Target, a MerR HTH family regulatory protein from Desulfosporosinus: MREFDSQVMYTAGDVALLINRSRQTILAWDALSDFWEQEHGVRFTPKPVRDNGQRLYSKTQVREIKKFVDSKKSGIMAKAKREMEEKKKGKMSKENKQNWALDRK

Starting binder, a nanobody (VHH): EVQLLESGGGLVQPGGSLRLSCAASGRLSSSTDFAWFRQAPGKERELVSEILSSGRTNYADSVKGRFTISRDNSKNTLYLQMNSLKPEDTAVYYCNAWDIVGLILPDYWGQGTLVTVSS

This is the structural model for those sequences.
Amino acid sequence: MREFDSQVMYTAGDVALLINRSRQTILAWDALSDFWEQEHGVRFTPKPVRDNGQRLYSKTQVREIKKFVDSKKSGIMAKAKREMEEKKKGKMSKENKQNWALDRK
Amino acid sequence: EVQLLESGGGLVQPGGSLRLSCAASGRLSSSTDFAWFRQAPGKERELVSEILSSGRTNYADSVKGRFTISRDNSKNTLYLQMNSLKPEDTAVYYCNAWDIVGLILPDYWGQGTLVTVSS
């Protein structure tokens, strides 16, 4: 348990334990959310505060991540992952751009 | 074991008022946050209001100015005062209590109380 601005804060490792996932999964969701926010102005998981290279989540943000896990929004996430990997390699799929607005669960 | 029991639901005319109560039995930590959710037929459960252990409150835009959340720690009871009720407020209302204690995320839900707003 850590304090930041008079709040108890949770690391990615803490969040992972609380929701029964791996730390790497939490990090991957944050990276994907950063990409999606930059491209489309929205996130899948809340944006953590950074402190000495660690991601810190508030109690409320942990609840949001838990609700995200329970919502099972797999379709749009798979599309986001594909687009992120394609942009990393300097590729952009024409289909990804065309189908963006229609792929919603 | 913690149990939450909602009461105060019923049938009311548009413009009317209701007061929902949620009695908690069992032991809850002082850092517990409380909320009211609702679910209308065919819709997903949505947050209506919350009150954090700090005393801070939040409301869905659709209920701001009409609904008031409060709690009485001495009675271990959560309240939702609902004024100026509209047909779109018709739903089952659920009490929720949740926390993070060590490496555990307690998340308790009541069984719900039906609110029907109809002429």
């Amino acid at each position: 348990m850590r304090e930041f601005d008079s709040q108890v804060m949770y690391t990615a490792g803490d969040v992972a334990l609380l929701i029964n996932r791996s730390r790497q999964t939490i990090l991957a969701w944050d990276a994907l959310s950063d990409f999606w926010e930059q491209e489309h102005g929205v996130r899948f998981t809340p944006k953590p505060v950074r402190d000495n290279g660690q991601r810190l989540y508030s109690k409320t943000q942990v609840r949001e991540i838990k609700k995200f896990v329970d919502s099972k929004k797999s379709g749009i996430m798979a599309k986001a992952k594909r687009e992120m990997e394609e942009k990393k390699k300097g590729k952009m799929s024409k289909e990804n751009k065309q189908n963006w607005a229609l792929d919603r669960k | 074991e913690v149990q939450l029991l909602e009461s105060g639901g019923g049938l009311v005319q548009p413009g009317g008022s209701l007061r929902l109560s949620c009695a908690a039995s069992g032991r809850l930590s002082s850092s517990t946050d409380f909320a009211w959710f609702r679910q209308a037929p065919g819709k997903e459960r949505e947050l209506v209001s919350e009150i954090l252990s700090s005393g801070r409150t939040n409301y869905a835009d659709s209920v701001k100015g009409r609904f008031t959340i409060s709690r009485d720690n001495s009675k271990n009871t959560l309240y939702l005062q609902m004024n100026s009720l509209k047909p779109e407020d018709t739903a089952v209302y659920y009490c929720n209590a949740w926390d993070i204690v060590g490496l555990i995320l307690p998340d308790y839900w009541g069984q719900g109380t039906l609110v029907t707003v109809s002429s």

The site is largely helical, with the target's positively charged Lys59, Arg63 and Lys66 beside a hydrophobic patch of Tyr10, Leu18 and Val62. The binder initially meets it through CDR1 and CDR3. Numbering is sequential along each chain, without an antibody scheme. All structures and binding outcomes here are computed, not measured.

## Candidate 1

Problem: What is the expected effect of D33Q and W98D on binding?

Solution: Binding is expected to fall sharply. The binder gives up Asp33 in CDR1, salt-bridged to the target's Lys59, and Trp98 in CDR3, which rests against Lys59 and Arg63. No reliable pose emerges, and either loss could be responsible.

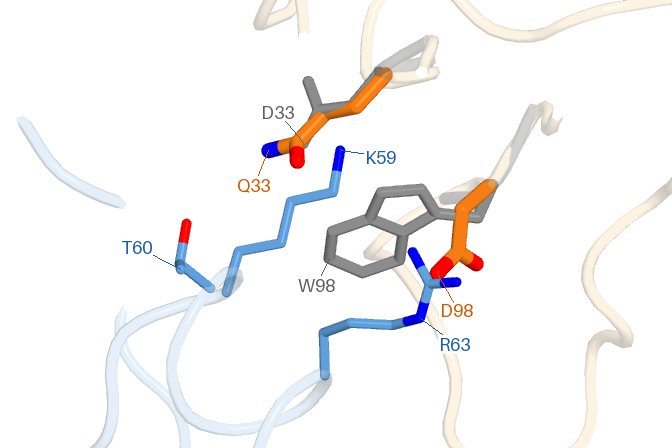
W98D and D33Q overlaid on the earlier pose near Lys59, Thr60 and Arg63, with old side chains gray, new ones orange and target residues blue. Dashes in these pictures mark polar contacts in a single prediction; the description keeps to bonds found in a majority of the models.

## Candidate 2

Problem: What is the net effect of I100V with G102Q?

Solution: A large predicted loss. In CDR3, Ile100 nestles among the target's Tyr10, Leu18, Lys59 and Val62, while Gly102 grazes Leu18. Valine may underfill that patch, or glutamine may restrict the loop, but the new pose is too uncertain to tell.

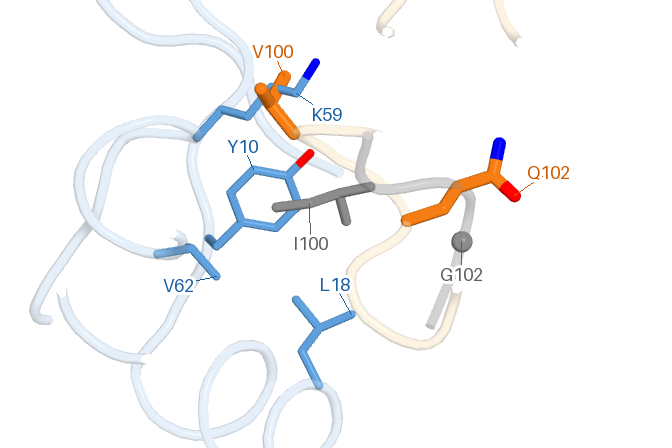
I100V and G102Q on the earlier pose, with the target's Tyr10, Leu18, Lys59 and Val62.

## Candidate 3

Problem: What would you anticipate from W98F and V101R?

Solution: A steep decline in predicted binding, with no dependable pose. Phenylalanine keeps an aromatic ring at binder position 98. Val101 has no lasting target contact, but arginine there brings positive charge toward an already positive site, a possible cost.

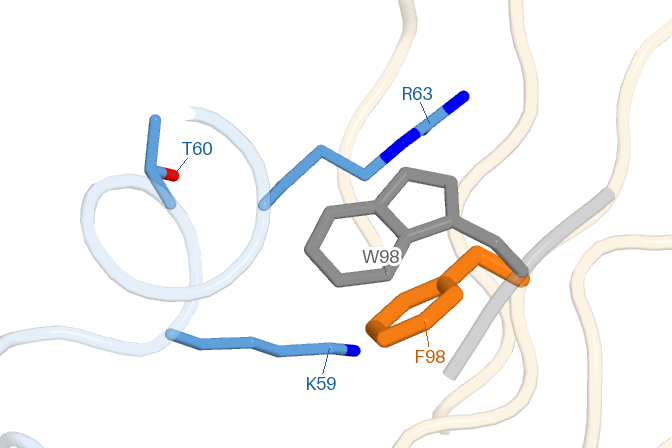
W98F on the earlier pose, beside the target's Lys59, Thr60 and Arg63.

## Candidate 4

Problem: Would D33E with W98D be preferred over the working design?

Solution: No, the working design is predicted to bind far better. Glutamate keeps the charge that pairs with the target's Lys59, yet the pose is unresolved. W98D also appears in candidate 1, suggesting, without isolating the cause, that charge cannot replace the ring.

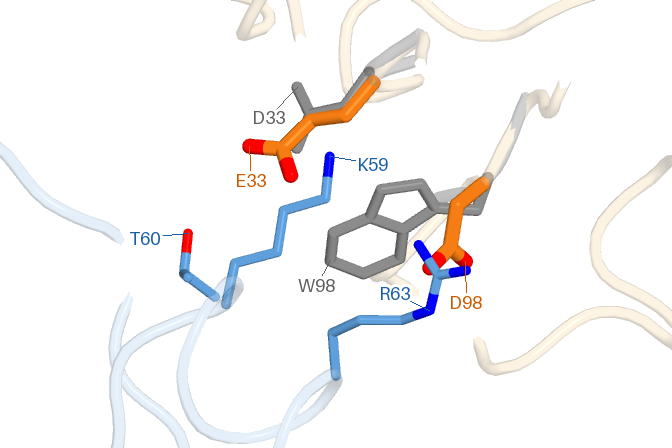
W98D and D33E on the earlier pose, near the target's Lys59, Thr60 and Arg63.

## Candidate 5

Problem: Is L103E with D107S an upgrade?

Solution: No, it is a major predicted downgrade. CDR3 loses both Leu103, which leans on the target's Leu17, and Asp107, the salt-bridge partner of Arg63. Either might matter, and the model finds no convincing replacement pose.

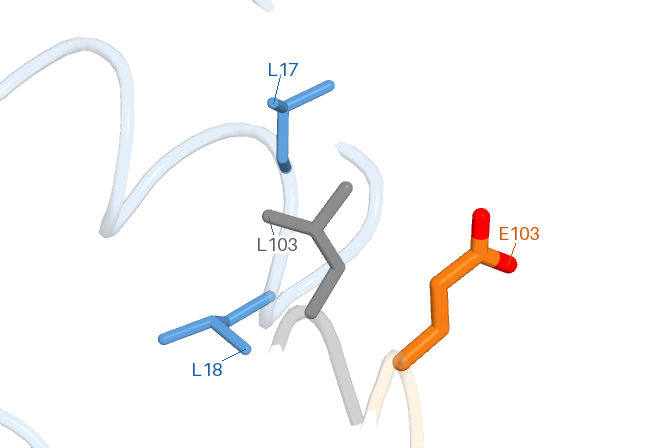
L103E beside the target's Leu17 and Leu18.

## Candidate 6

Problem: Do D33E and N96S weaken or strengthen the binder's grip?

Solution: They greatly weaken the modelled grip. Originally Asp33 pairs with the target's Lys59, and CDR3's Asn96 hydrogen-bonds to Arg63. Lengthening one side chain and shortening the other may misalign these bonds, though no trustworthy pose confirms it.

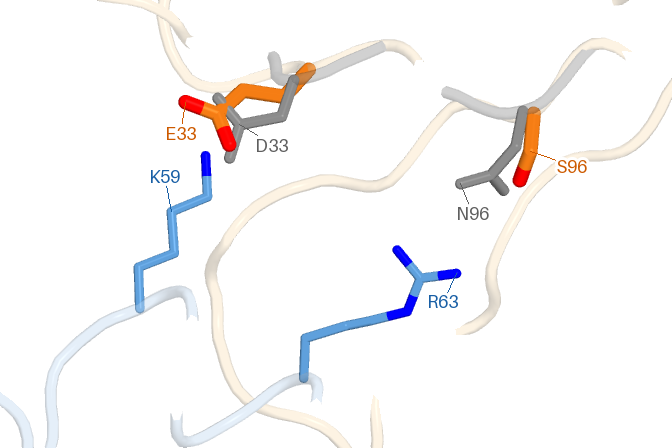
D33E and N96S on the earlier pose, with the target's Lys59 and Arg63.

## Candidate 7

Problem: How are I100A and I104R expected to affect binding?

Solution: They are expected to diminish it severely, leaving the binder's placement uncertain. Alanine removes most of the side chain that covers the hydrophobic patch. Arginine adds charge where the binder's Ile104 brushes the target's Leu18. Both plausibly suit a nonpolar surface poorly.

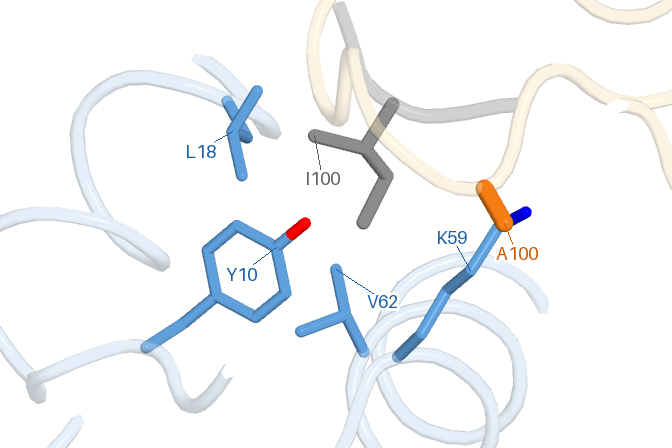
I100A on the earlier pose, among the target's Tyr10, Leu18, Lys59 and Val62.

## Candidate 8

Problem: What is the net result of N96R and I100F?

Solution: A heavy loss in computed binding, without a credible pose. The binder's Arg96 could repel the target's Arg63, where asparagine makes a hydrogen bond. Phe100 stays hydrophobic, but its broad ring may not fit isoleucine's place.

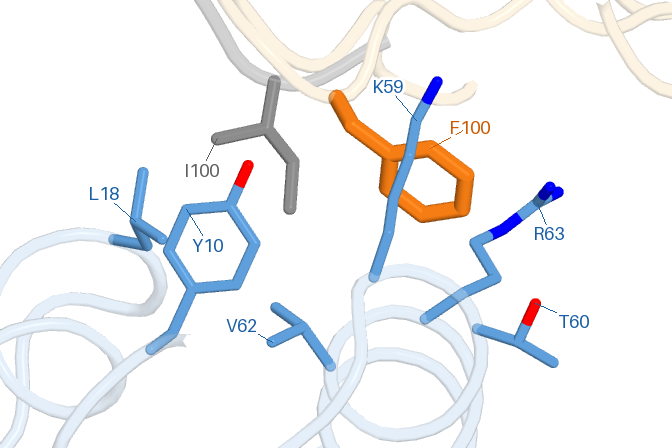
I100F on the earlier pose, surrounded by the target's Tyr10, Leu18, Lys59, Thr60, Val62 and Arg63.

## Candidate 9

Problem: If you tried D33Y and I104L, what outcome would you anticipate?

Solution: A steep predicted decline. Tyrosine cannot reproduce Asp33's salt bridge to the target's Lys59. That seems a likelier cause than the mild swap at the edge of Leu18, but the changes come together and yield no reliable pose.

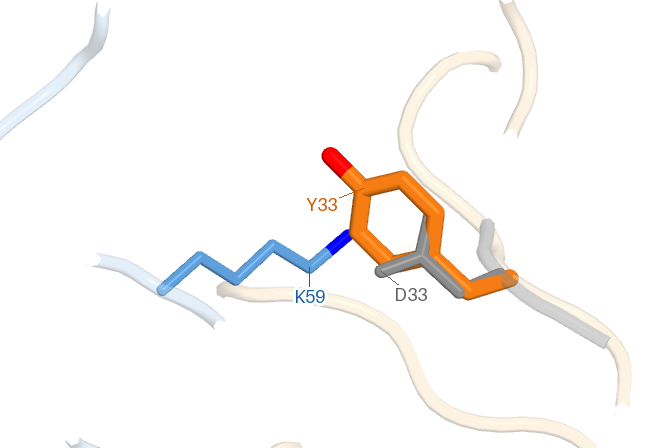
D33Y on the earlier pose, next to the target's Lys59.

## Candidate 10

Problem: Would T32I with I100R be preferred for engaging the target?

Solution: No, the prediction strongly favors the working design. CDR1's Thr32 only skims the target's Lys59, whereas Arg100 would put positive charge into the hydrophobic patch beside that lysine. This mismatch is a plausible cause, although the pose is undetermined.

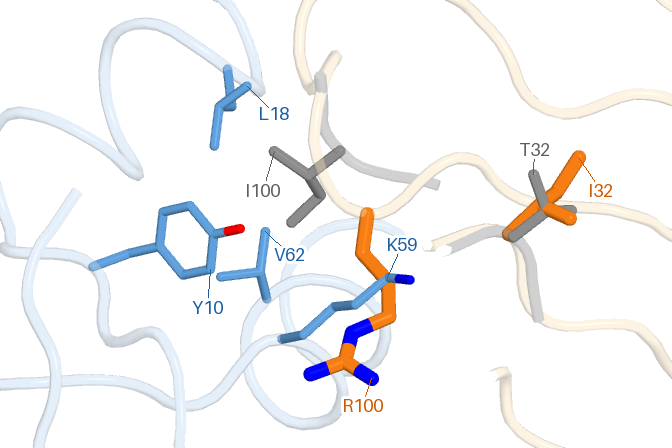
I100R and T32I on the earlier pose, with the target's Tyr10, Leu18, Lys59 and Val62.

## Candidate 11

Problem: Is S54D with W98F an upgrade?

Solution: Yes, it is a predicted upgrade and becomes the working design. Phe98 keeps tryptophan's contacts with the target's Lys59 and Arg63 and also reaches Val62. Arg63 trades the binder's Asn96 and Asp107 for a salt bridge with CDR2's Glu50 and contact with framework Phe37. Framework Arg45 gains a backbone hydrogen bond with the target's Lys67.

Neither serine nor aspartate at CDR2 position 54 contacts the target steadily, though negative charge may suit this positive site. Since W98F fares badly alongside V101R, it cannot take sole credit.

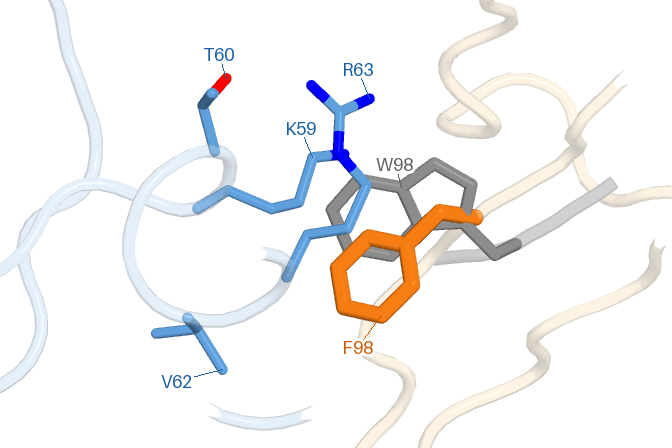
W98F against the target's Lys59, Thr60, Val62 and Arg63.

## Candidate 12

Problem: Do D33T and I100F loosen or tighten the grip?

Solution: They loosen it greatly in the prediction, and no clear pose remains. Threonine lacks the charge to pair with the target's Lys59, and phenylalanine may crowd the hydrophobic patch. Either could account for the result.

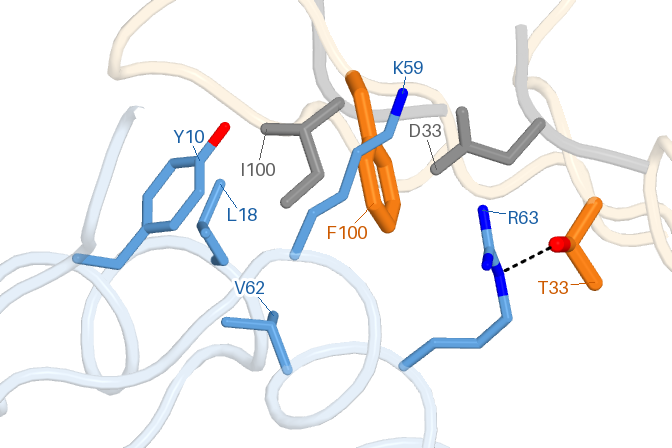
I100F and D33T near the target's Tyr10, Leu18, Lys59, Val62 and Arg63.

## Candidate 13

Problem: What effect is expected from L103R and P106L?

Solution: They are expected to enhance binding, and both join the working design. The binder's Leu103 lies against the target's Leu17, whereas Arg103 only brushes Leu18. Position 106 has no lasting contact either way. The contacts do not explain the gain; removing proline might let CDR3 settle more favorably.

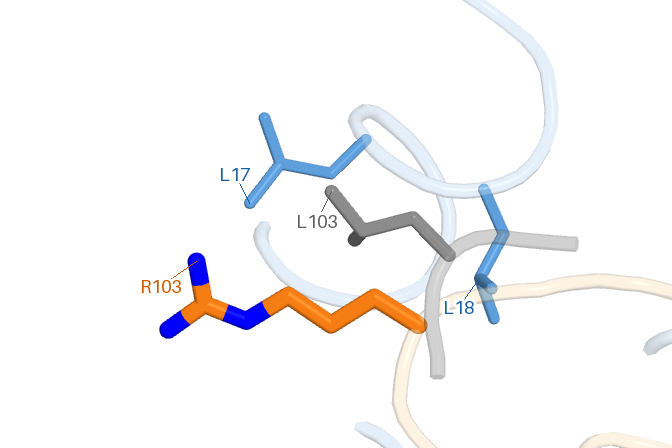
L103R near the target's Leu17 and Leu18.

## Candidate 14

Problem: What is the net effect of F98Y with R103G?

Solution: A net predicted loss. Tyr98 hydrogen-bonds to the target's backbone at Lys59 and Arg63, and the binder's Asn96 regains its bond to Arg63. However, Tyr98 lacks phenylalanine's contact with Val62, and Ile100 loses Lys59. Gly103 grazes Leu18 just as arginine does. Poorer packing or a more flexible loop may outweigh the new bonds.

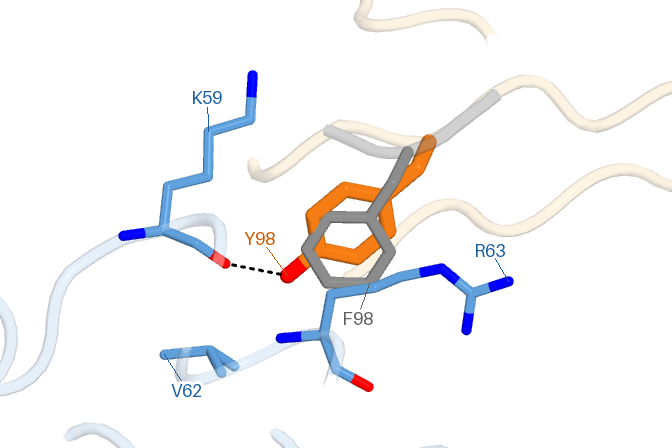
F98Y beside the target's Lys59, Val62 and Arg63.

## Candidate 15

Problem: What would you anticipate from D33E and L105E?

Solution: A decline in modelled binding. Glu33 loses aspartate's salt bridge, instead touching the target's Ser58 and hydrogen-bonding to Thr60 and the Lys59 backbone. CDR3's Glu105 forms a salt bridge with Lys66 but gives up leucine's packing against Leu18 and Lys66.

The pose shifts: the binder's Phe37 slides from Arg63 and Lys67 to Thr60 and Glu64, and Arg45 loses its hydrogen bond while sitting near the like-charged Lys67. The new polar contacts apparently do not repay this disruption.

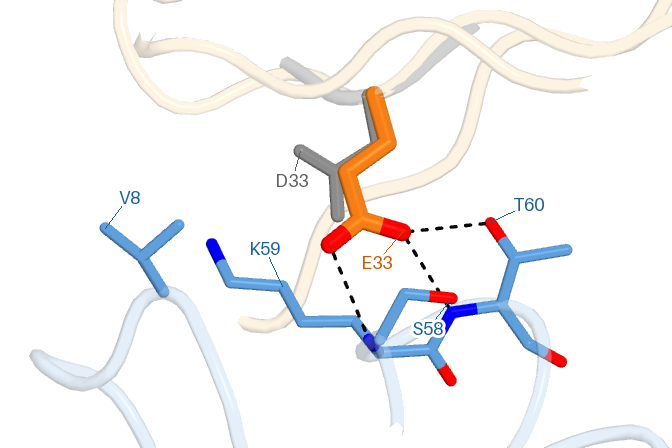
D33E, with the old binder laid onto the new pose, near the target's Val8, Ser58, Lys59 and Thr60.

## Candidate 16

Problem: Would R56H with D99N be preferred over the working design?

Solution: No, predicted binding is about the same, so the working design stays. CDR2's Arg56 makes only glancing contact with the target's Gln7, which histidine does not sustain. In CDR3, Asn99 replaces a salt bridge to Lys59 with a hydrogen bond, perhaps sufficient while Asp33 remains.

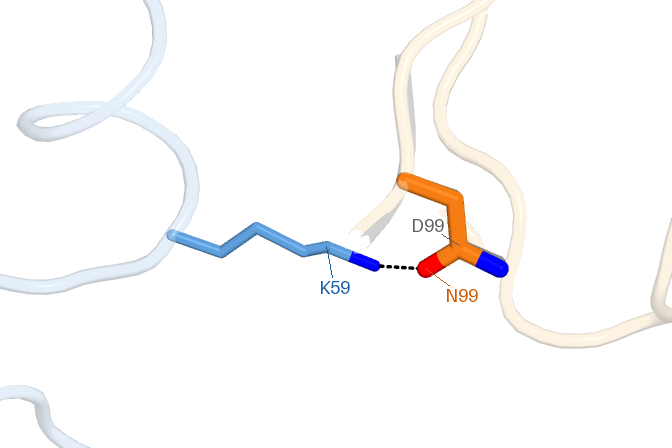
D99N next to the target's Lys59.

## What this target wants

The best design is candidate 13, carrying S54D, W98F, L103R and P106L. It is predicted to bind far better than the start, with moderate confidence in its modelled interface.

Final sequence: EVQLLESGGGLVQPGGSLRLSCAASGRLSSSTDFAWFRQAPGKERELVSEILSDGRTNYADSVKGRFTISRDNSKNTLYLQMNSLKPEDTAVYYCNAFDIVGRILLDYWGQGTLVTVSS

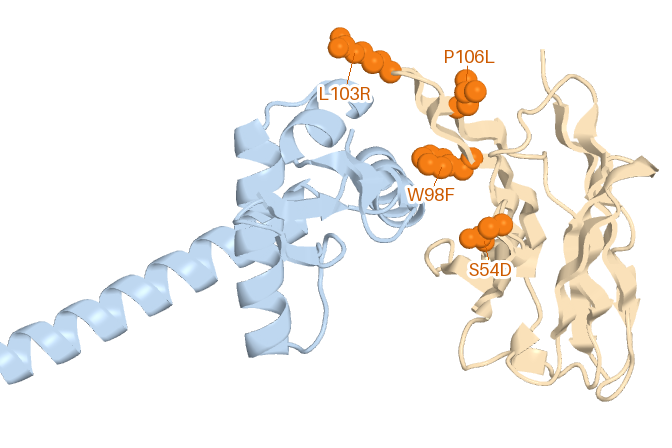
The whole final complex, with the target pale blue, the binder pale orange and side chains that differ from the start as orange spheres.

The predictions favor a hydrophobic center: binder Phe98 against the target's Lys59, Val62 and Arg63, Ile100 in the Tyr10–Leu18–Val62 patch, and Leu105 against Leu18 and Lys66. Around it, acidic binder residues meet the target's positive charges: Asp33 and Asp99 with Lys59, Glu50 with Arg63, Asp107 with Lys66 (despite nearby target Asp70), and Glu44 with Lys73. Framework Phe37 and Arg45 add contact with Lys67.

Because all changes come in pairs, individual preferences remain inferences. The predictions argue against replacing Asp33, even with glutamate, changing Ile100 to anything smaller, bulkier or charged, or putting aspartate at 98. Positions 99 and 103 look more forgiving, and extra polar bonds appear a poor exchange for close packing.